Client: Which surface of the target does this minibinder cover? The target is a GYD domain-containing protein from Ignavibacteriota.

Target: MQFITLVKFRRKPTKEEVEGAPKRVEAAGVKVLSAYWCLGRFDAVVISEAPNVEAVMKGFSANLDFSTSETVVAIPRAVALKLAGY

Starting binder: MVRTFRARFNGRLLEIDLYDEDDYFKIILSFVDKNGNPTPLGKIWIDVDTGEPTFMALGPDDILKKFNVDDIKDFALDIYRRYRRRRRRRRRRR

Consultant: It covers two stretches of target strand and loop, Lys8 to Pro13 and Trp37 to Asp43, which offer basic side chains, backbone hydrogen-bond partners and the hydrophobic Trp37 and Leu39. The structures and outcomes here are all computed predictions, not measurements. Each round mutates the best binder so far, the template.

Client: If we introduce Met1→Pro/Phe25→Val, should we expect the binder to improve?

Consultant: Yes, improvement is expected, and this becomes the template. Neither old residue has a steady target contact, nor does Val25, while Pro1 only grazes target Arg41. Elsewhere, binder Thr54 gains a hydrogen bond to the backbone of target Lys12, and binder Met56 settles against target Phe9, so the benefit may be indirect.

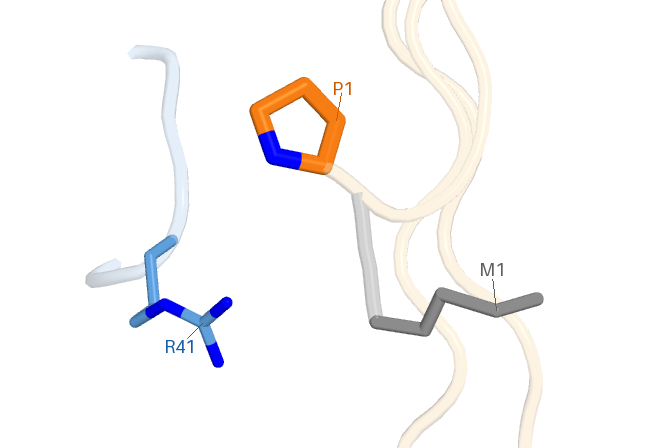
Met1→Pro near target Arg41, with the old binder overlaid on the new pose, the old side chain gray, the new one orange and the target blue. The close-ups each come from a single predicted structure, whose polar contacts are dashed; the description keeps to bonds found in a majority of the models.

Client: Is the binder worse than the template after Thr54→Ser/Leu58→Met?

Consultant: No, it is predicted to bind better, and both mutations carry forward. Ser54 keeps the hydrogen bond to target Lys12. Loop residue Leu58 rests on target Leu39, whereas Met58 also reaches target Trp37. A longer, flexible hydrophobic chain may suit that patch, though the two mutations cannot be credited separately.

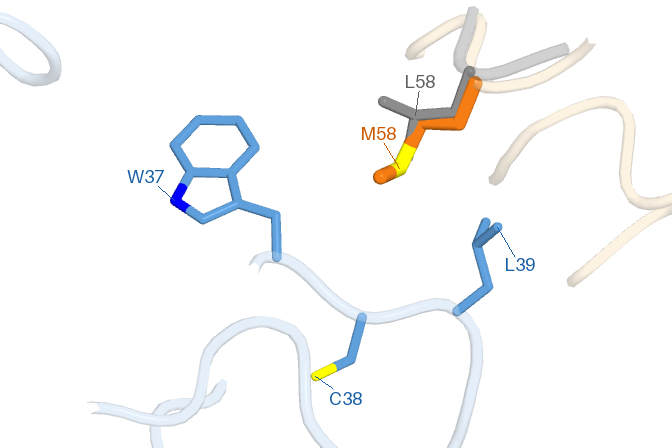
Leu58→Met beside target Trp37, Cys38 and Leu39.

Client: Is the Pro40→Arg/Met58→Asn version a better binder than the template?

Consultant: No, it is modelled as a poorer binder. Both positions still touch target Leu39, but Asn58 misses target Trp37. Charged and polar side chains are plausibly a worse match for this hydrophobic patch than proline and methionine.

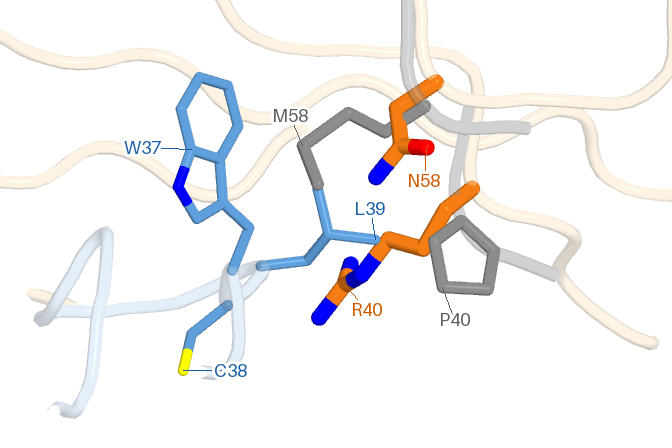
Pro40→Arg/Met58→Asn with target Trp37, Cys38 and Leu39.

Client: Is binding preserved in the Lys26→Arg/Ser54→Asp variant?

Consultant: Yes, predicted binding is essentially preserved, and the template stays. Like lysine, Arg26 hydrogen-bonds to the backbone of target Gly40 and Arg41 and forms a salt bridge with target Asp43, suggesting that either positive side chain serves. Asp54 lies against target Lys12 without serine's hydrogen bond. The backbone of binder Phe55 bonds to that lysine instead, while binder Met56 loses touch with it.

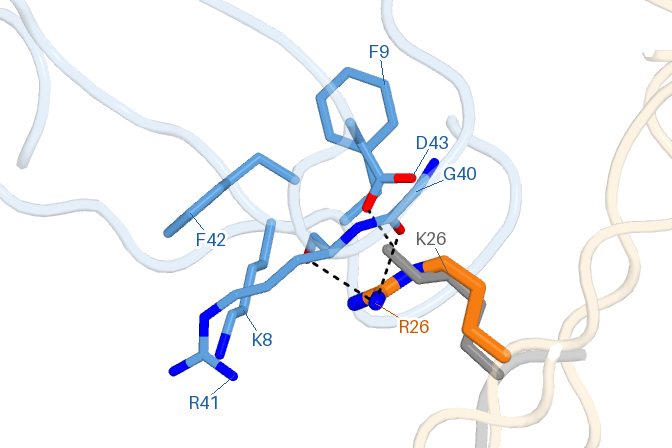
Lys26→Arg among target residues including Gly40, Arg41 and Asp43.

Client: Say we engineer in Ile28→Phe/Gly42→Lys. Gain, loss or no real change?

Consultant: A large predicted loss. Phe28 meets target Leu39 as isoleucine does, but Lys42 loses glycine's faint contact there. Binder Met56 also parts from target Lys12, and binder Met58 from target Trp37. The added bulk on neighbouring strands may keep the sheet from seating closely.

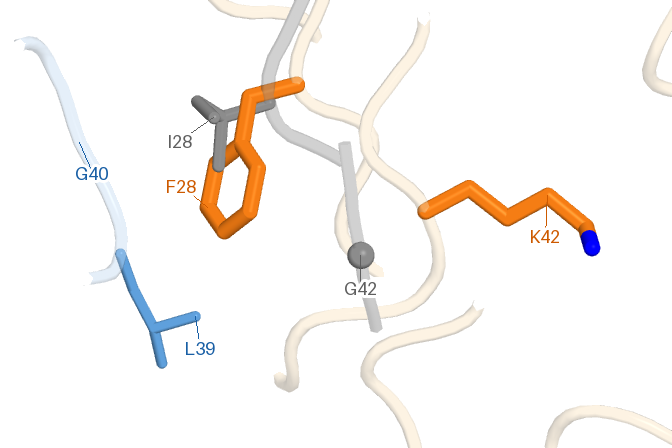
Ile28→Phe/Gly42→Lys near target Leu39 and Gly40.

Client: Does Gly42→Ala/Phe55→His make it bind better?

Consultant: No, it is expected to bind worse. Before and after, position 42 only brushes target Leu39, and position 55 target Lys12. Binder Ser54 even gains packing against that lysine, so the contacts do not explain the decline.

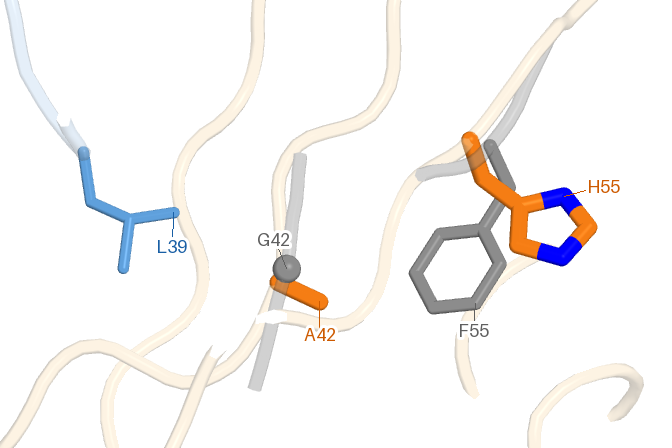
Gly42→Ala/Phe55→His with target Leu39.

Client: Should we expect an improvement from Arg12→Asn/Glu15→His/Ser54→Thr/Met58→Leu?

Consultant: No, expect a decline. Binder positions 12 and 15 have no lasting target contact in either form. The other mutations restore starting residues: Thr54 here merely skims target Arg11 and Lys12, without serine's hydrogen bond, and Leu58 keeps target Leu39 but loses Trp37. That agrees with the second round in favoring Ser54 and Met58 as a pair, although the other mutations may contribute.

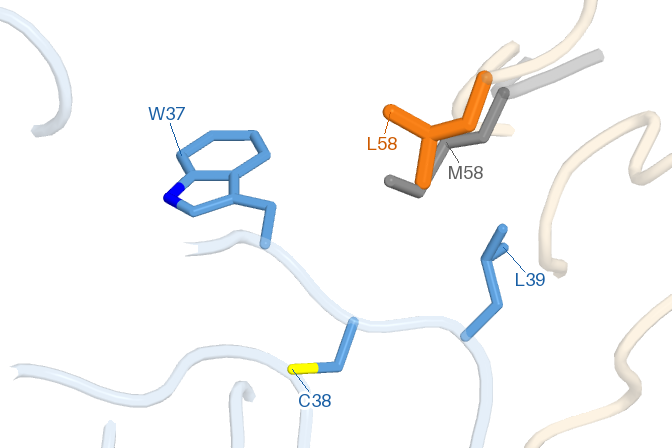
Met58→Leu beside target Trp37, Cys38 and Leu39.

Client: Does Tyr19→Phe/Phe55→Tyr leave the binder worse than the template?

Consultant: No, predicted binding is about the same, and the template is kept. Phe19 lies on target Gly40 and Arg41 just as tyrosine does, so the hydroxyl looks dispensable. Position 55 still just grazes target Lys12. Binder Met58 loses target Trp37 with no evident cost, a caution against giving that contact too much weight.

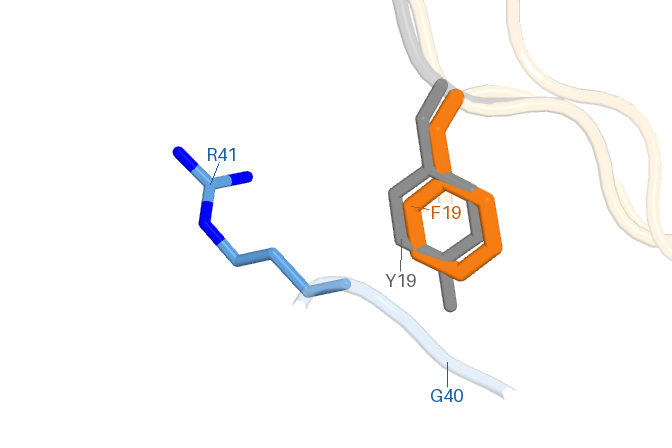
Tyr19→Phe against target Gly40 and Arg41.

Client: Is the Gly51→Leu/Met56→Leu/Ile79→Val/Arg91→His version the better binder?

Consultant: No, the two are computed to be on par, so nothing carries forward. Of these positions, only 56 steadily touches the target. Leucine there keeps target Lys12 and Trp37 but gives up Phe9, while binder Lys26 adds packing against target Asp43. Another hydrophobic side chain of similar size seems an adequate substitute for methionine.

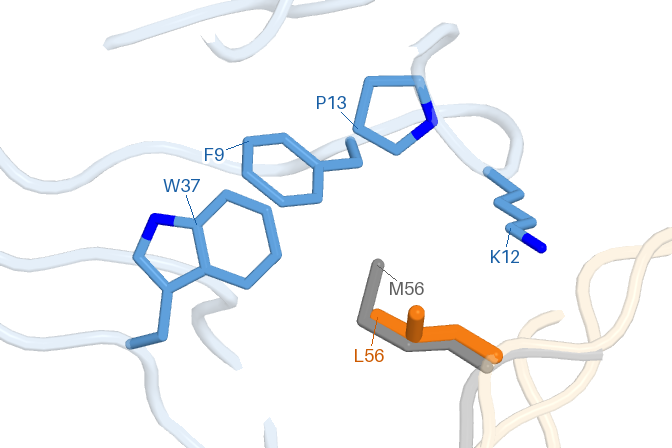
Met56→Leu with target Phe9, Lys12, Pro13 and Trp37.

Client: Is binding preserved with Tyr19→Arg/Gly42→Leu?

Consultant: No, predicted binding is reduced. Arg19 keeps target Arg41 but loses Gly40, and Leu42 loses the light touch on target Leu39. Binder Ser54 gains packing on target Lys12 as binder Met56 loses it, and binder Glu21 no longer packs against target Lys8. Placing arginine beside arginine may be unfavorable. This is also another decline involving binder Gly42, hinting that a side chain fits poorly there.

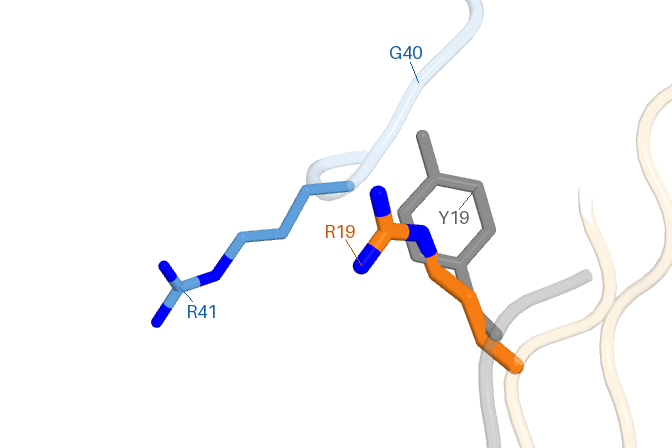
Tyr19→Arg beside target Gly40 and Arg41.

Client: Say we make Tyr19→Ala/Asp23→Met/Lys26→Ile/Ile28→Leu. Gain, loss or no real change?

Consultant: A large predicted loss, with no reliable placement on the target from which to read new contacts. In the template, Tyr19 covers target Gly40 and Arg41, Asp23 pairs with target Arg10, and Ile28 touches target Leu39. Binder Lys26 bonds to target Asp43 and the nearby backbone, which isoleucine's side chain cannot do. Removing a ring and two complementary charges together probably strips away too much.

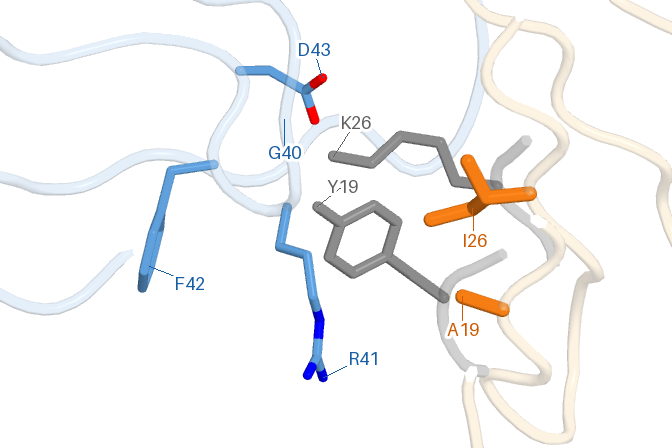
Tyr19→Ala/Lys26→Ile with target Gly40, Arg41, Phe42 and Asp43.

Client: Does Glu21→His/Ser54→Ala make it bind better?

Consultant: No, it is predicted to bind far worse, and again its position on the target is uncertain. The template's Glu21 forms a salt bridge with target Lys8, and its Ser54 bonds to the backbone of target Lys12. Histidine lacks the negative charge and alanine the hydroxyl. Since the Asp54 variant tolerates losing serine's bond, I suspect the charge matters more.

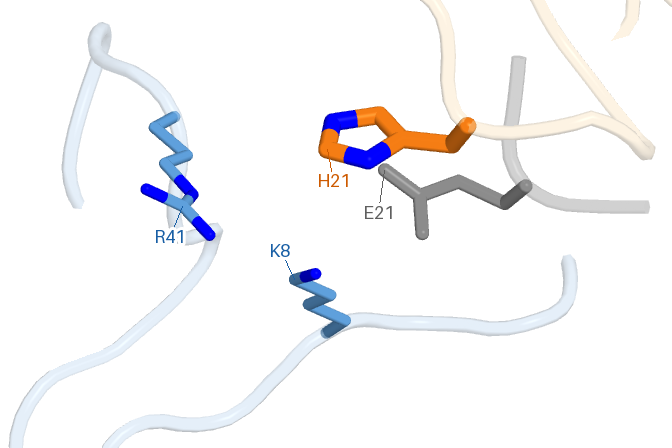
Glu21→His near target Lys8 and Arg41.

Client: If we introduce Glu21→Ile/Tyr24→Glu, should the binder improve?

Consultant: No, expect a steep decline. Ile21 still lies against target Lys8 but cannot form the salt bridge. Glu24 still touches target Arg10 but lacks tyrosine's hydrogen bond to the backbone of target Phe9. Contact alone apparently cannot replace these polar interactions.

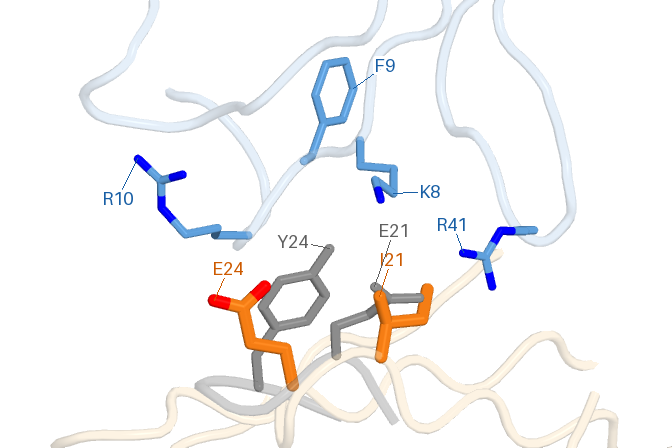
Glu21→Ile/Tyr24→Glu with target Lys8, Phe9, Arg10 and Arg41.

Client: Is the binder worse after Val2→Asp/Leu18→Ile/Ser30→Trp/Glu52→Asp?

Consultant: No, it is predicted to bind better and becomes the template. None of the old residues holds a steady target contact. Now Asp2 forms a salt bridge with target Arg41, as does binder Glu21, and Trp30 reaches target Leu39. Positions 18 and 52 stay out of contact, and binder Met58 loses target Trp37. The added charge pairing and hydrophobic cover are both plausible causes of the gain.

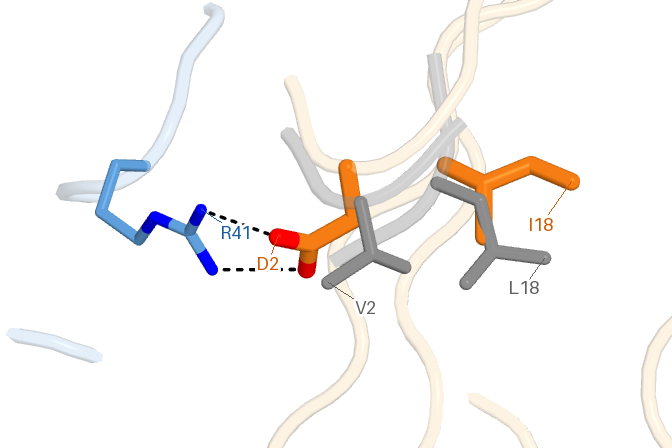
Val2→Asp/Leu18→Ile with target Arg41.

Client: Is the Ile28→Val/Ile44→Val version better than that template?

Consultant: No, they are modelled as on par, and the template stands. The shorter Val28 keeps target Leu39 but loses Gly40, position 44 has no steady contact either way, and binder Met58 regains target Trp37. A slightly smaller branched side chain seems sufficient at 28.

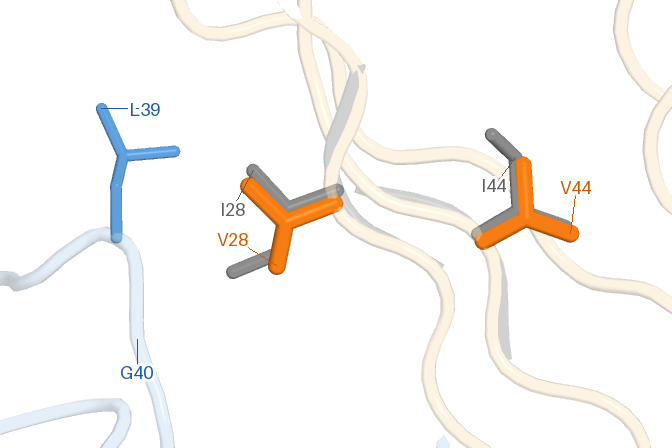
Ile28→Val/Ile44→Val with target Leu39 and Gly40.

Client: Is binding preserved in the Asp22→Gly/Arg94→Gln variant?

Consultant: Yes, it is predicted to be essentially preserved, and the template is unchanged. Both are loop positions with no steady target contact before or after, which probably explains the tolerance. Binder Tyr24 adds packing against target Phe9 without a clear benefit.

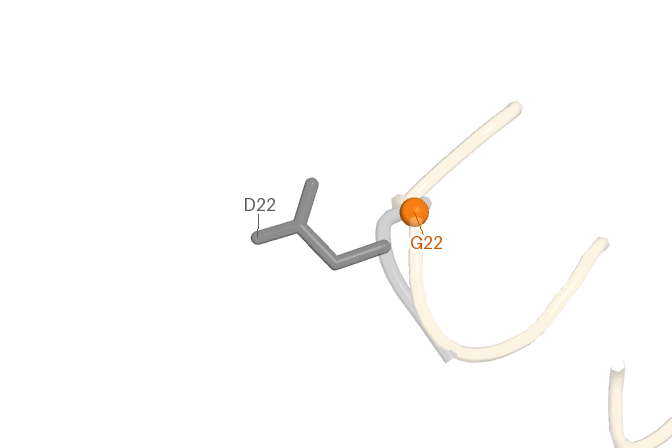
Asp22→Gly, with no target residue close enough to be drawn.

Client: Which design comes out best overall?

Consultant: The one carrying Met1→Pro/Val2→Asp/Leu18→Ile/Phe25→Val/Ser30→Trp/Glu52→Asp/Thr54→Ser/Leu58→Met. It is predicted to bind far better than the starting design, with a confidently modelled interface.

Final binder: PDRTFRARFNGRLLEIDIYDEDDYVKIILWFVDKNGNPTPLGKIWIDVDTGDPSFMAMGPDDILKKFNVDDIKDFALDIYRRYRRRRRRRRRRR

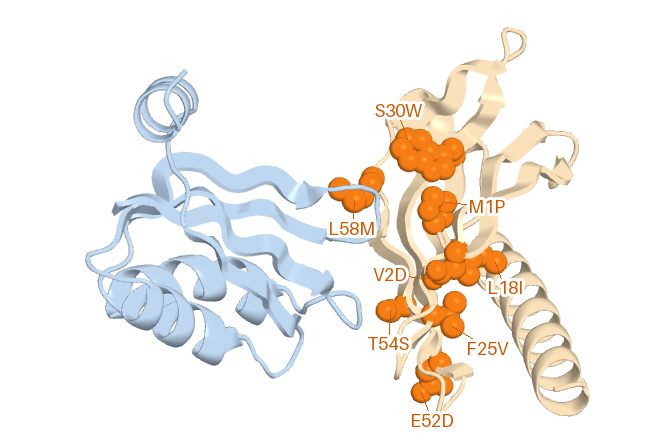
The whole final complex, with the target pale blue, the binder pale orange and side chains that differ from the start as orange spheres.

Client: So what does this target want from a binder?

Consultant: The predictions favor complementary charges, hydrogen bonds to its backbone and close hydrophobic cover. For charge, binder Asp2, Glu21 and Asp23 face target Arg41, Lys8 and Arg10, while binder Lys43 and a lysine or arginine at 26 meet target Asp43.

Those two positive side chains also bond to the target's backbone, as do binder Tyr24 and Trp45 at target Phe9, and binder Ser54 at target Lys12. Binder Lys43 and Trp45 are never mutated, so their importance is inferred from contacts alone.

For cover, the predictions favor an aromatic ring at binder position 19, over target Gly40 and Arg41. Around target Leu39 they favor the binder's Trp30, Pro40, Met58 and isoleucine or valine at 28, with methionine or leucine at 56 against target Trp37.

They disfavor removing the binder's charges at 21 and 26, replacing its Tyr24 with glutamate, putting polar residues at 40 and 58, or enlarging its Gly42. Each warning comes from combined mutations, so the cost of any single change remains uncertain.